A protein surface that mixes greasy side chains with charged and polar ones poses a problem of trade-offs. Covering the greasy parts releases water and favors association, but every polar group buried along the way loses its water and needs a new partner. Here the surface belonged to a GAF domain-containing protein from Pseudomonadota, and the binder was a nanobody.

Target sequence: MSQKSGAKFYVSDNSDDCESVAAQAWSSNQAIIVDNLPLINANQKRSRDISTYATKTYCAKEMVEKYVNDSRPLPRSIAAIPVMVKGEIWGVVVLDSRSPNGVTSESVIHYELTVALIGQLLEKAK

Starting nanobody: QVQLVESGGGLVQVGGSLRLSCVVSGSIPDINIIGWYRQAPGKRREMVADIGFFGVTNYAGSVKGRFTISRDNAKKTSYLQMNNVKPEDTGVYYCRLYGIDDYWGQGTQVTVSS

In silico complex, binder last:
């Protein structure tokens, strides 16, 4: 079990090769949370788990297979929260965890307030 | 002045459904969390569900799968759809708006009868 979580910022709604949780949050203008994703790594790469992972994360199965073959760590829970600047989506904050329940609705709902503050600060920087 | 007004409470039979509404009026911060809480006589007020500005929801374990929280940001309104109600759902239901500030409604009574 890992206690670490990652956060990523996407400044664009563009994704060249894969639908992802962040792109879905951008396009829907909603927070997206996906938990209990299958464990996939070099030792456990069953086709059914890869298909499930791809479906739940809005990603092509081929991209998930590529990540596994590249030995990229695959999170088991992911959240994406829109960042609004002047009433329009500016970017997306991504949180993830190697734990299937590391990023949950309970833990994420308060990050909406933090993300809102980030958006307000970006408005003032202009 | 910020005000939260709950409505839709009343008498409902076991297994039935009821929809509560919470209308927020006044000047509020752009980003907030709306929650529903309930209190039965002689018990502590407990969280039922909450929903963030971008639609993130949380539910108490006792209501998961039976209750659905939603919000309409344009109407400044939250809804609590209560399905398959049980006697233990009886109580006063309060709307809460929180984040930077913290506001409560006056509550609406829900009574589940057989």
């Amino acid at each position: 079990m890992s206690q670490k979580s990652g956060a990523k910022f996407y400044v664009s709604d563009n994704s060249d090769d894969c639908e992802s949780v962040a792109a879905q949050a951008w396009s829907s203008n909603q927070a997206i949370i996906v938990d209990n994703l299958p464990l996939i790594n070099a030792n456990q790469k069953r086709s059914r788990d890869i298909s499930t992972y791809a479906t739940k994360t809005y990603c092509a199965k081929e991209m998930v297979e590529k990540y596994v073959n590249d030995s990229r760590p695959l999170p088991r829970s992911i959240a994406a929260i829109p960042v609004m600047v002047k009433g329009e989506i500016w970017g997306v904050v991504v949180l993830d965890s190697r734990s299937p329940n590391g990023v949950t609705s309970e833990s994420v709902i308060h990050y909406e307030l933090t993300v809102a503050l980030i958006g307000q600060l970006l408005e003032k920087a202009k | 002045q910020v005000q939260l007004v709950e409505s839709g409470g009343g008498l409902v039979q076991v297994g039935g459904s009821l929809r509560l509404s919470c209308v927020v009026s006044g000047s509020i911060p752009d980003i907030n969390i709306i929650g529903w809480y309930r209190q039965a006589p002689g018990k502590r007020r407990e969280m039922v569900a909450d929903i963030g500005f971008f639609g993130v929801t949380n539910y108490a374990g006792s209501v998961k799968g039976r209750f659905t929280i939603s919000r309409d940001n344009a109407k400044k309104t939250s809804y609590l759809q209560m399905n398959n109600v049980k006697p233990e759902d009886t109580g006063v239901y309060y709307c809460r708006l929180y984040g930077i500030d913290d506001y409560w409604g006056q509550g609406t009574q829900v009574t589940v009868s057989s």

All structures and effects on binding described here came from computation, not experiment. Residues are numbered sequentially along each chain, not by an antibody scheme, and mutations always refer to the binder. The starting design, which had no reliable pose on the target, served as the first lead.

Per the model, G55D/T57L moved binding downward. These mutations put a charge and a greasy side chain into CDR2, but neither version docked convincingly, so no contact explained the loss.

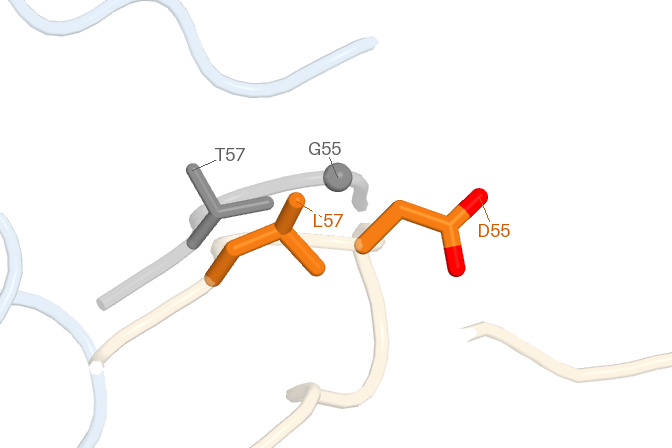
G55D/T57L, with no target residue near enough to draw; close-ups show old side chains in gray, new ones in orange and target residues in blue. Only one of the repeated predictions is pictured each time, with dashes for its possible hydrogen bonds; the text goes by what most predictions agree on, which may be fewer bonds.

From what the model said, F54V likely diminished binding. It replaced an aromatic ring in CDR2 with a small branched group. Less surface to bury was a plausible cause, though the pose remained uncertain.

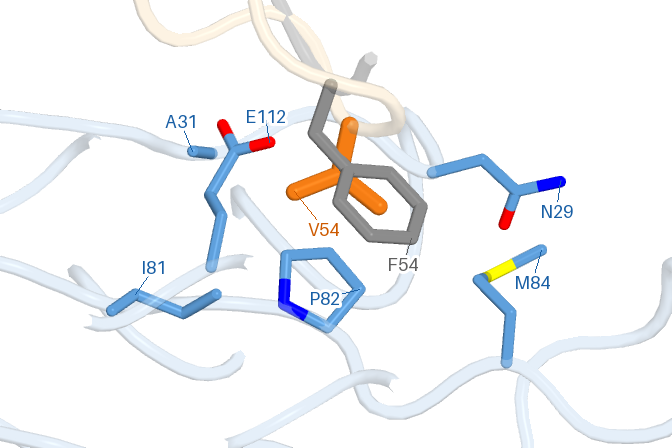
F54V, with target A31, P82, M84 and E112.

F54E/Y98R was predicted to make the binder less potent. Aromatic residues in CDR2 and CDR3 became charged ones, which are costly to bury, but without a trustworthy pose neither could be blamed.

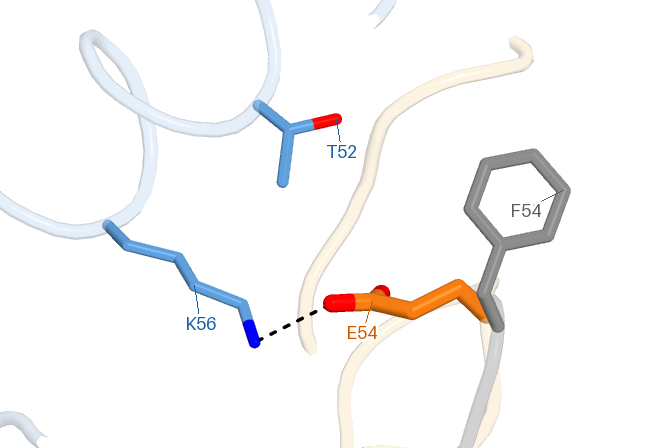
F54E, with the old binder laid onto the new pose near target T52 and K56.

Against I31V/F54I, the current lead was expected to remain the better binder. The candidate trimmed a CDR1 side chain and made position 54 aliphatic, and its placement was still unresolved.

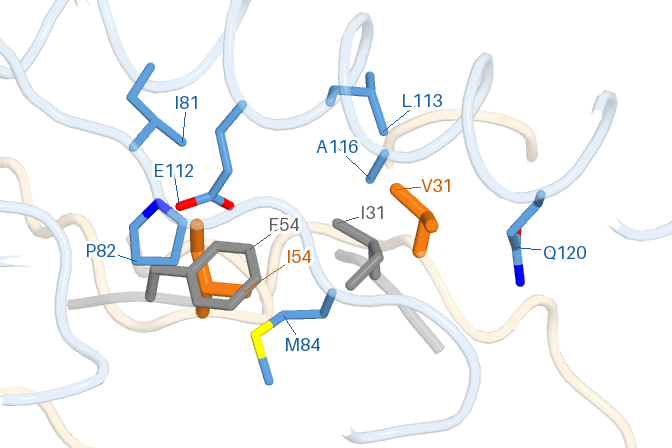
I31V/F54I, with target M84, E112, L113 and A116.

Benchmarked against the current lead, F54L/N58Q ranked lower for predicted binding. Again there was no dependable pose. Every candidate lacking the ring at 54 had now lost, hinting that it mattered, although only F54V had tested this alone.

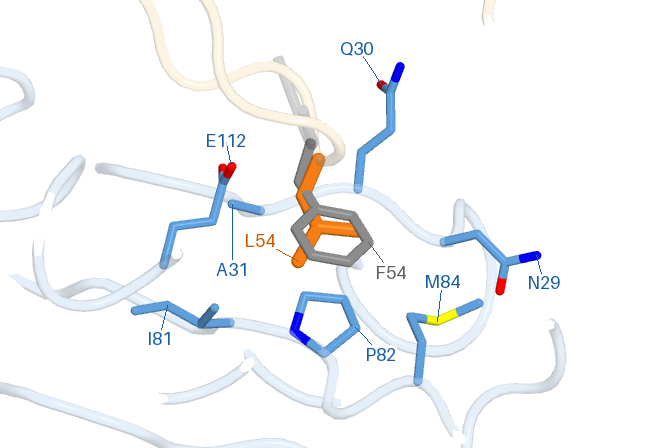
F54L, with target A31, P82, M84 and E112.

The D50G candidate was modelled to bind worse and was dropped. It removed an acidic side chain at the start of CDR2, with no settled interface to show why that hurt.

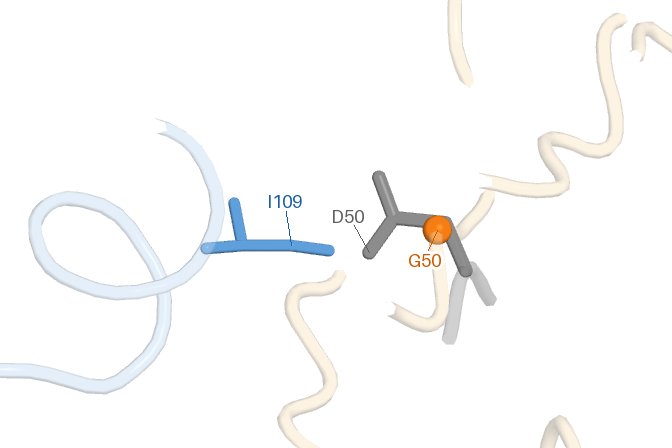
D50G, with target I109.

With T57F/I100Q, computed binding moved upward, and this candidate became the current lead. A credible pose now appeared. In CDR2, the binder's F57 hydrogen-bonded through its backbone to target S105, while Q100 in CDR3 only grazed target Q120. This comparison could not divide the credit between the mutations.

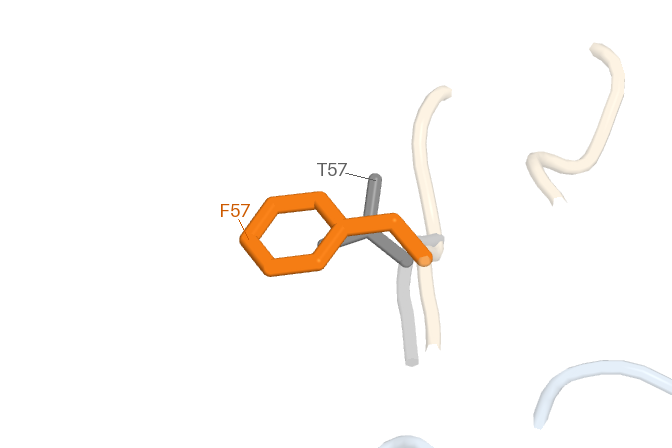
T57F, with no target residue near enough to draw.

The model indicated that F54W likely enhanced binding, and it was carried forward. The phenylalanine had lain against target Q30, A31, P82, M84 and E112, its backbone hydrogen-bonding to the A31 backbone and to E112. Tryptophan kept all this and also reached target N29 and I89, while the binder's F53 settled onto target M84. The larger ring probably filled this partly hydrophobic patch more completely.

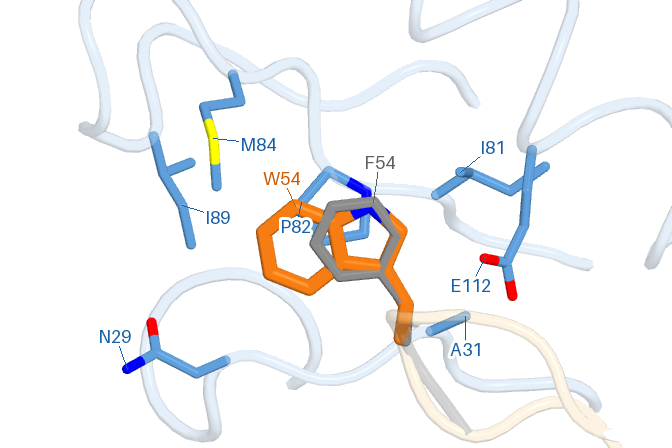
F54W, with target N29, A31, P82, M84, I89 and E112.

N58A appeared, in the model, to make the binder more potent, and it joined the lead. The CDR2 asparagine had hydrogen-bonded to target S105 and the backbone of S105 and E106, whereas alanine simply rested against target E106 and I109. Elsewhere, binder I31 lost contact with target E112, but the binder's V56 backbone gained a hydrogen bond to that glutamate. Framework K64 formed a salt bridge with target E106, and binder Y98 hydrogen-bonded to target H110. The smaller side chain may have let the binder seat better, so giving up local hydrogen bonds paid off elsewhere.

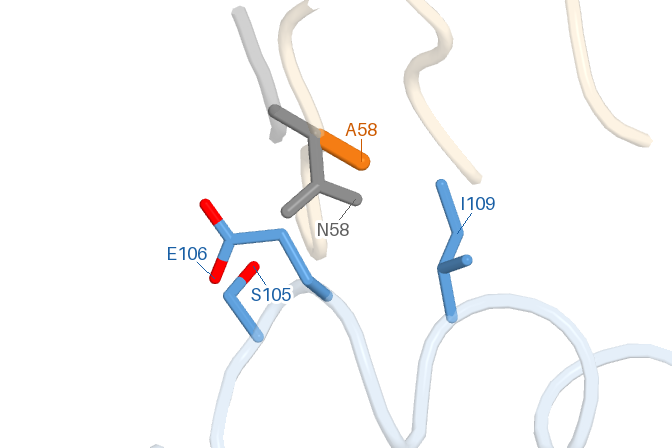
N58A, with target S105, E106 and I109.

Set against G99W, the current lead was predicted to be by far the better binder. The CDR3 glycine had just brushed target L113, and tryptophan made only glancing contact with L113 and Q120. Meanwhile, binder W54 lost target I89 and its backbone bond to target A31, and binder A58 left target I109. The added bulk, or the loss of glycine's flexibility, seemed to unsettle CDR2 for little return.

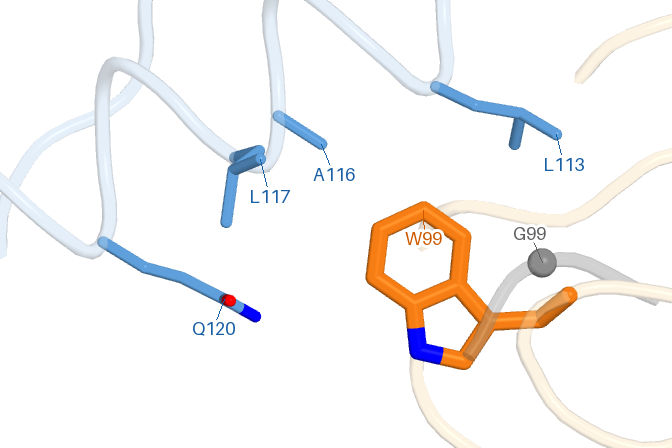
G99W, with target L113, A116, L117 and Q120.

The I33L/Y98M candidate ranked far below the current lead for computed binding. In CDR1, the binder's I33 had packed against target I109, H110 and L113, and leucine no longer reached H110. Methionine at 98, lacking tyrosine's ring and hydroxyl, gave up both packing and hydrogen bonding with that histidine and scarcely met L113. Binder W54 again lost target I89 and the A31 bond, and binder V56 lost its bond to target E112. Releasing H110 may have loosened the whole interface, but either mutation could have been responsible.

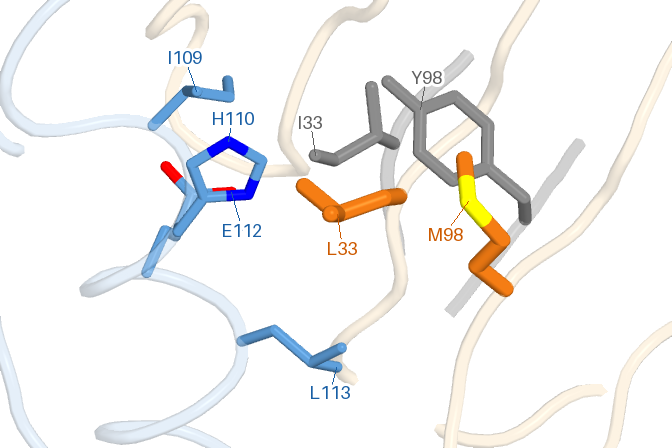
I33L/Y98M, with target I109, H110, E112 and L113.

The D30I candidate was modelled to bind better and was kept. Both the old and new CDR1 side chains lay on target M84, so the partner stayed the same while the chemistry changed. Methionine offers a carboxylate little compensation for lost water, and isoleucine was presumably the more comfortable neighbor.

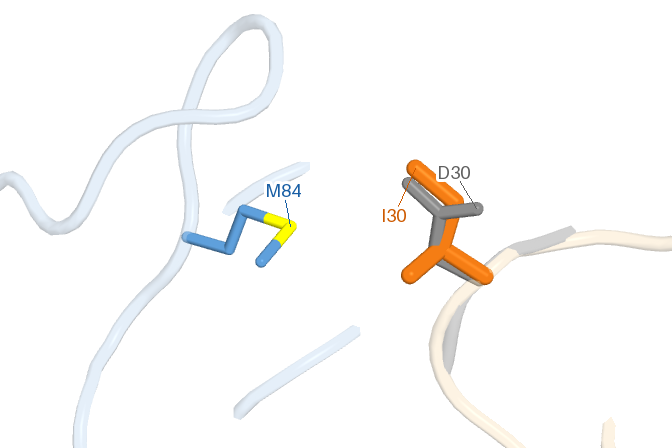
D30I, with target M84.

Per the model, the reversion W54F moved binding downward. In the current lead, W54 also hydrogen-bonded to the backbone of target P82, presumably through its ring NH. Phenylalanine lost that bond and the contact with target I89, and binder I30, I31 and F53 all came off target M84. Tryptophan thus seemed to support the packing of its neighbors too.

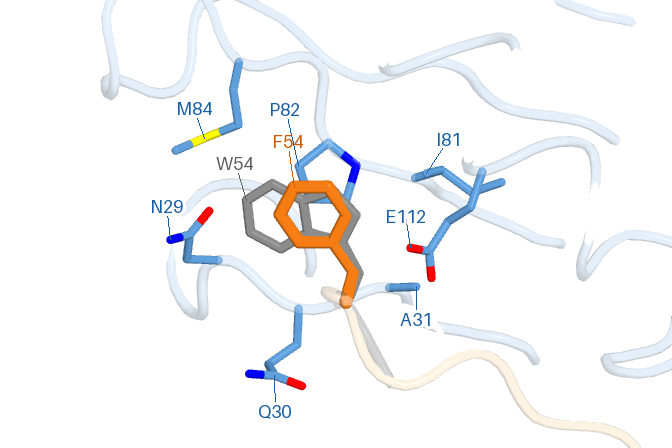
W54F, with target A31, P82, M84 and E112.

By the model's account, F53K likely diminished binding severely. Lysine kept this CDR2 position's backbone bond to target E112 but lost the ring's packing on target M84. Binder I30 and I31 also left M84, with I31 shifting onto target L113 and L117, and binder W54 lost target N29. A charge in the hydrophobic cluster probably broke it up, even with a glutamate nearby.

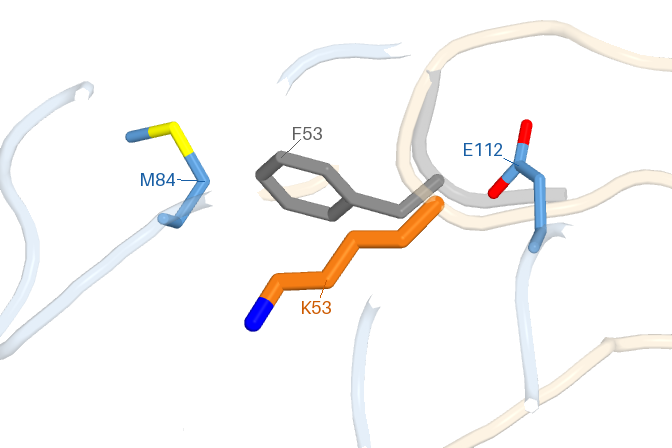
F53K, with target M84 and E112.

The reversion F57T was predicted to leave the binder less potent. Phenylalanine had both packed against target S105 and bonded to it through the backbone, whereas threonine only skimmed target S105, E106 and I109. Binder W54 lost its bond to target P82, and binder V56 lost target V108. This isolated a benefit of F57, at least in this background, perhaps from holding CDR2 in place.

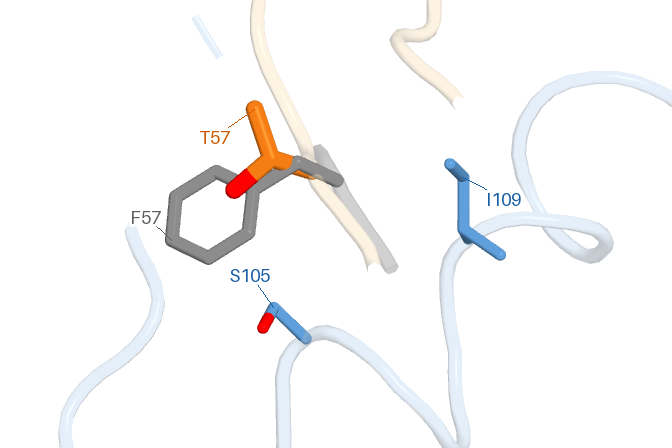
F57T, with target S105 and I109.

With I34M/D101E, the current lead was expected to be outperformed, and both mutations were adopted. Neither position, in CDR1 and CDR3 respectively, touched the target consistently before or after, so the contacts did not explain the gain.

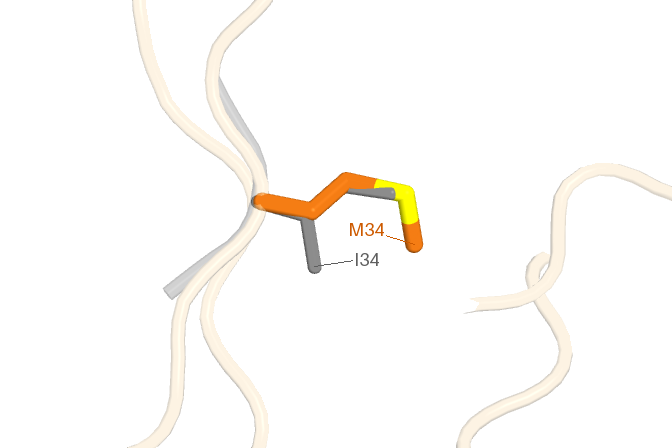
I34M, with no target residue near enough to draw.

Compared with the current lead, I33V/W54Y ranked far lower for predicted binding, and no reliable pose survived. Valine shortened the side chain that had rested on target I109, H110 and L113, while tyrosine replaced the broad ring spanning target A31, P82, M84 and I89. Weakening both anchors together may have been too much, but their separate costs were unknown.

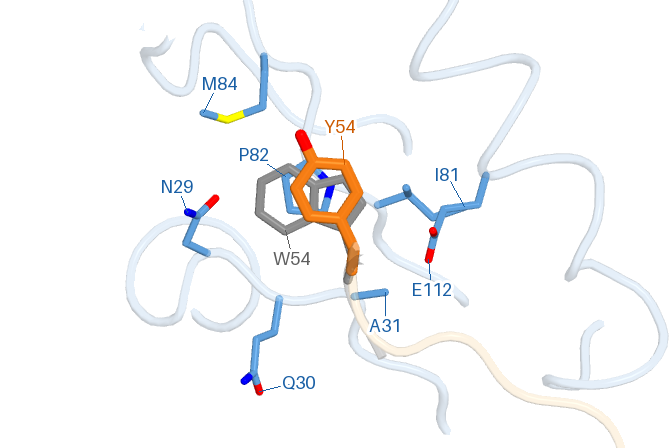
I33V/W54Y, with W54Y shown beside target A31, P82, M84 and E112.

The best design overall therefore carried D30I/I34M/F54W/T57F/N58A/I100Q/D101E. It had a confidently modelled interface and far better predicted binding than the start.

Final nanobody: QVQLVESGGGLVQVGGSLRLSCVVSGSIPIINIMGWYRQAPGKRREMVADIGFWGVFAYAGSVKGRFTISRDNAKKTSYLQMNNVKPEDTGVYYCRLYGQEDYWGQGTQVTVSS

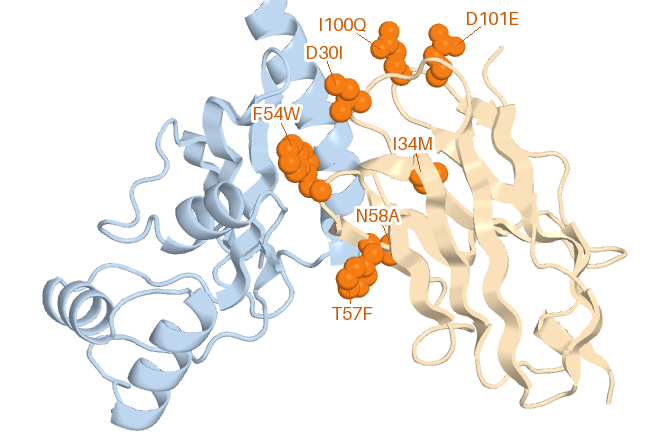
The whole final complex, with the target pale blue, the binder pale orange and side chains that differ from the start as orange spheres.

For this target, the predictions favored an interface built around CDR2. They preferred tryptophan at binder position 54, covering the patch around target A31, P82, M84 and I89, with hydrophobic I30, I31 and F53 gathered on target M84. Along the target helix, they favored phenylalanine at 57 by S105, a small alanine at 58 by E106 and I109, and retaining binder I33 and Y98 against H110, although those last two were never tested singly. Target E112 was satisfied by the backbone of binder F53, W54 and V56, and target E106 by binder K64. The changes to avoid were charges at 30 or 53, smaller side chains at 54, and a bulky replacement for G99.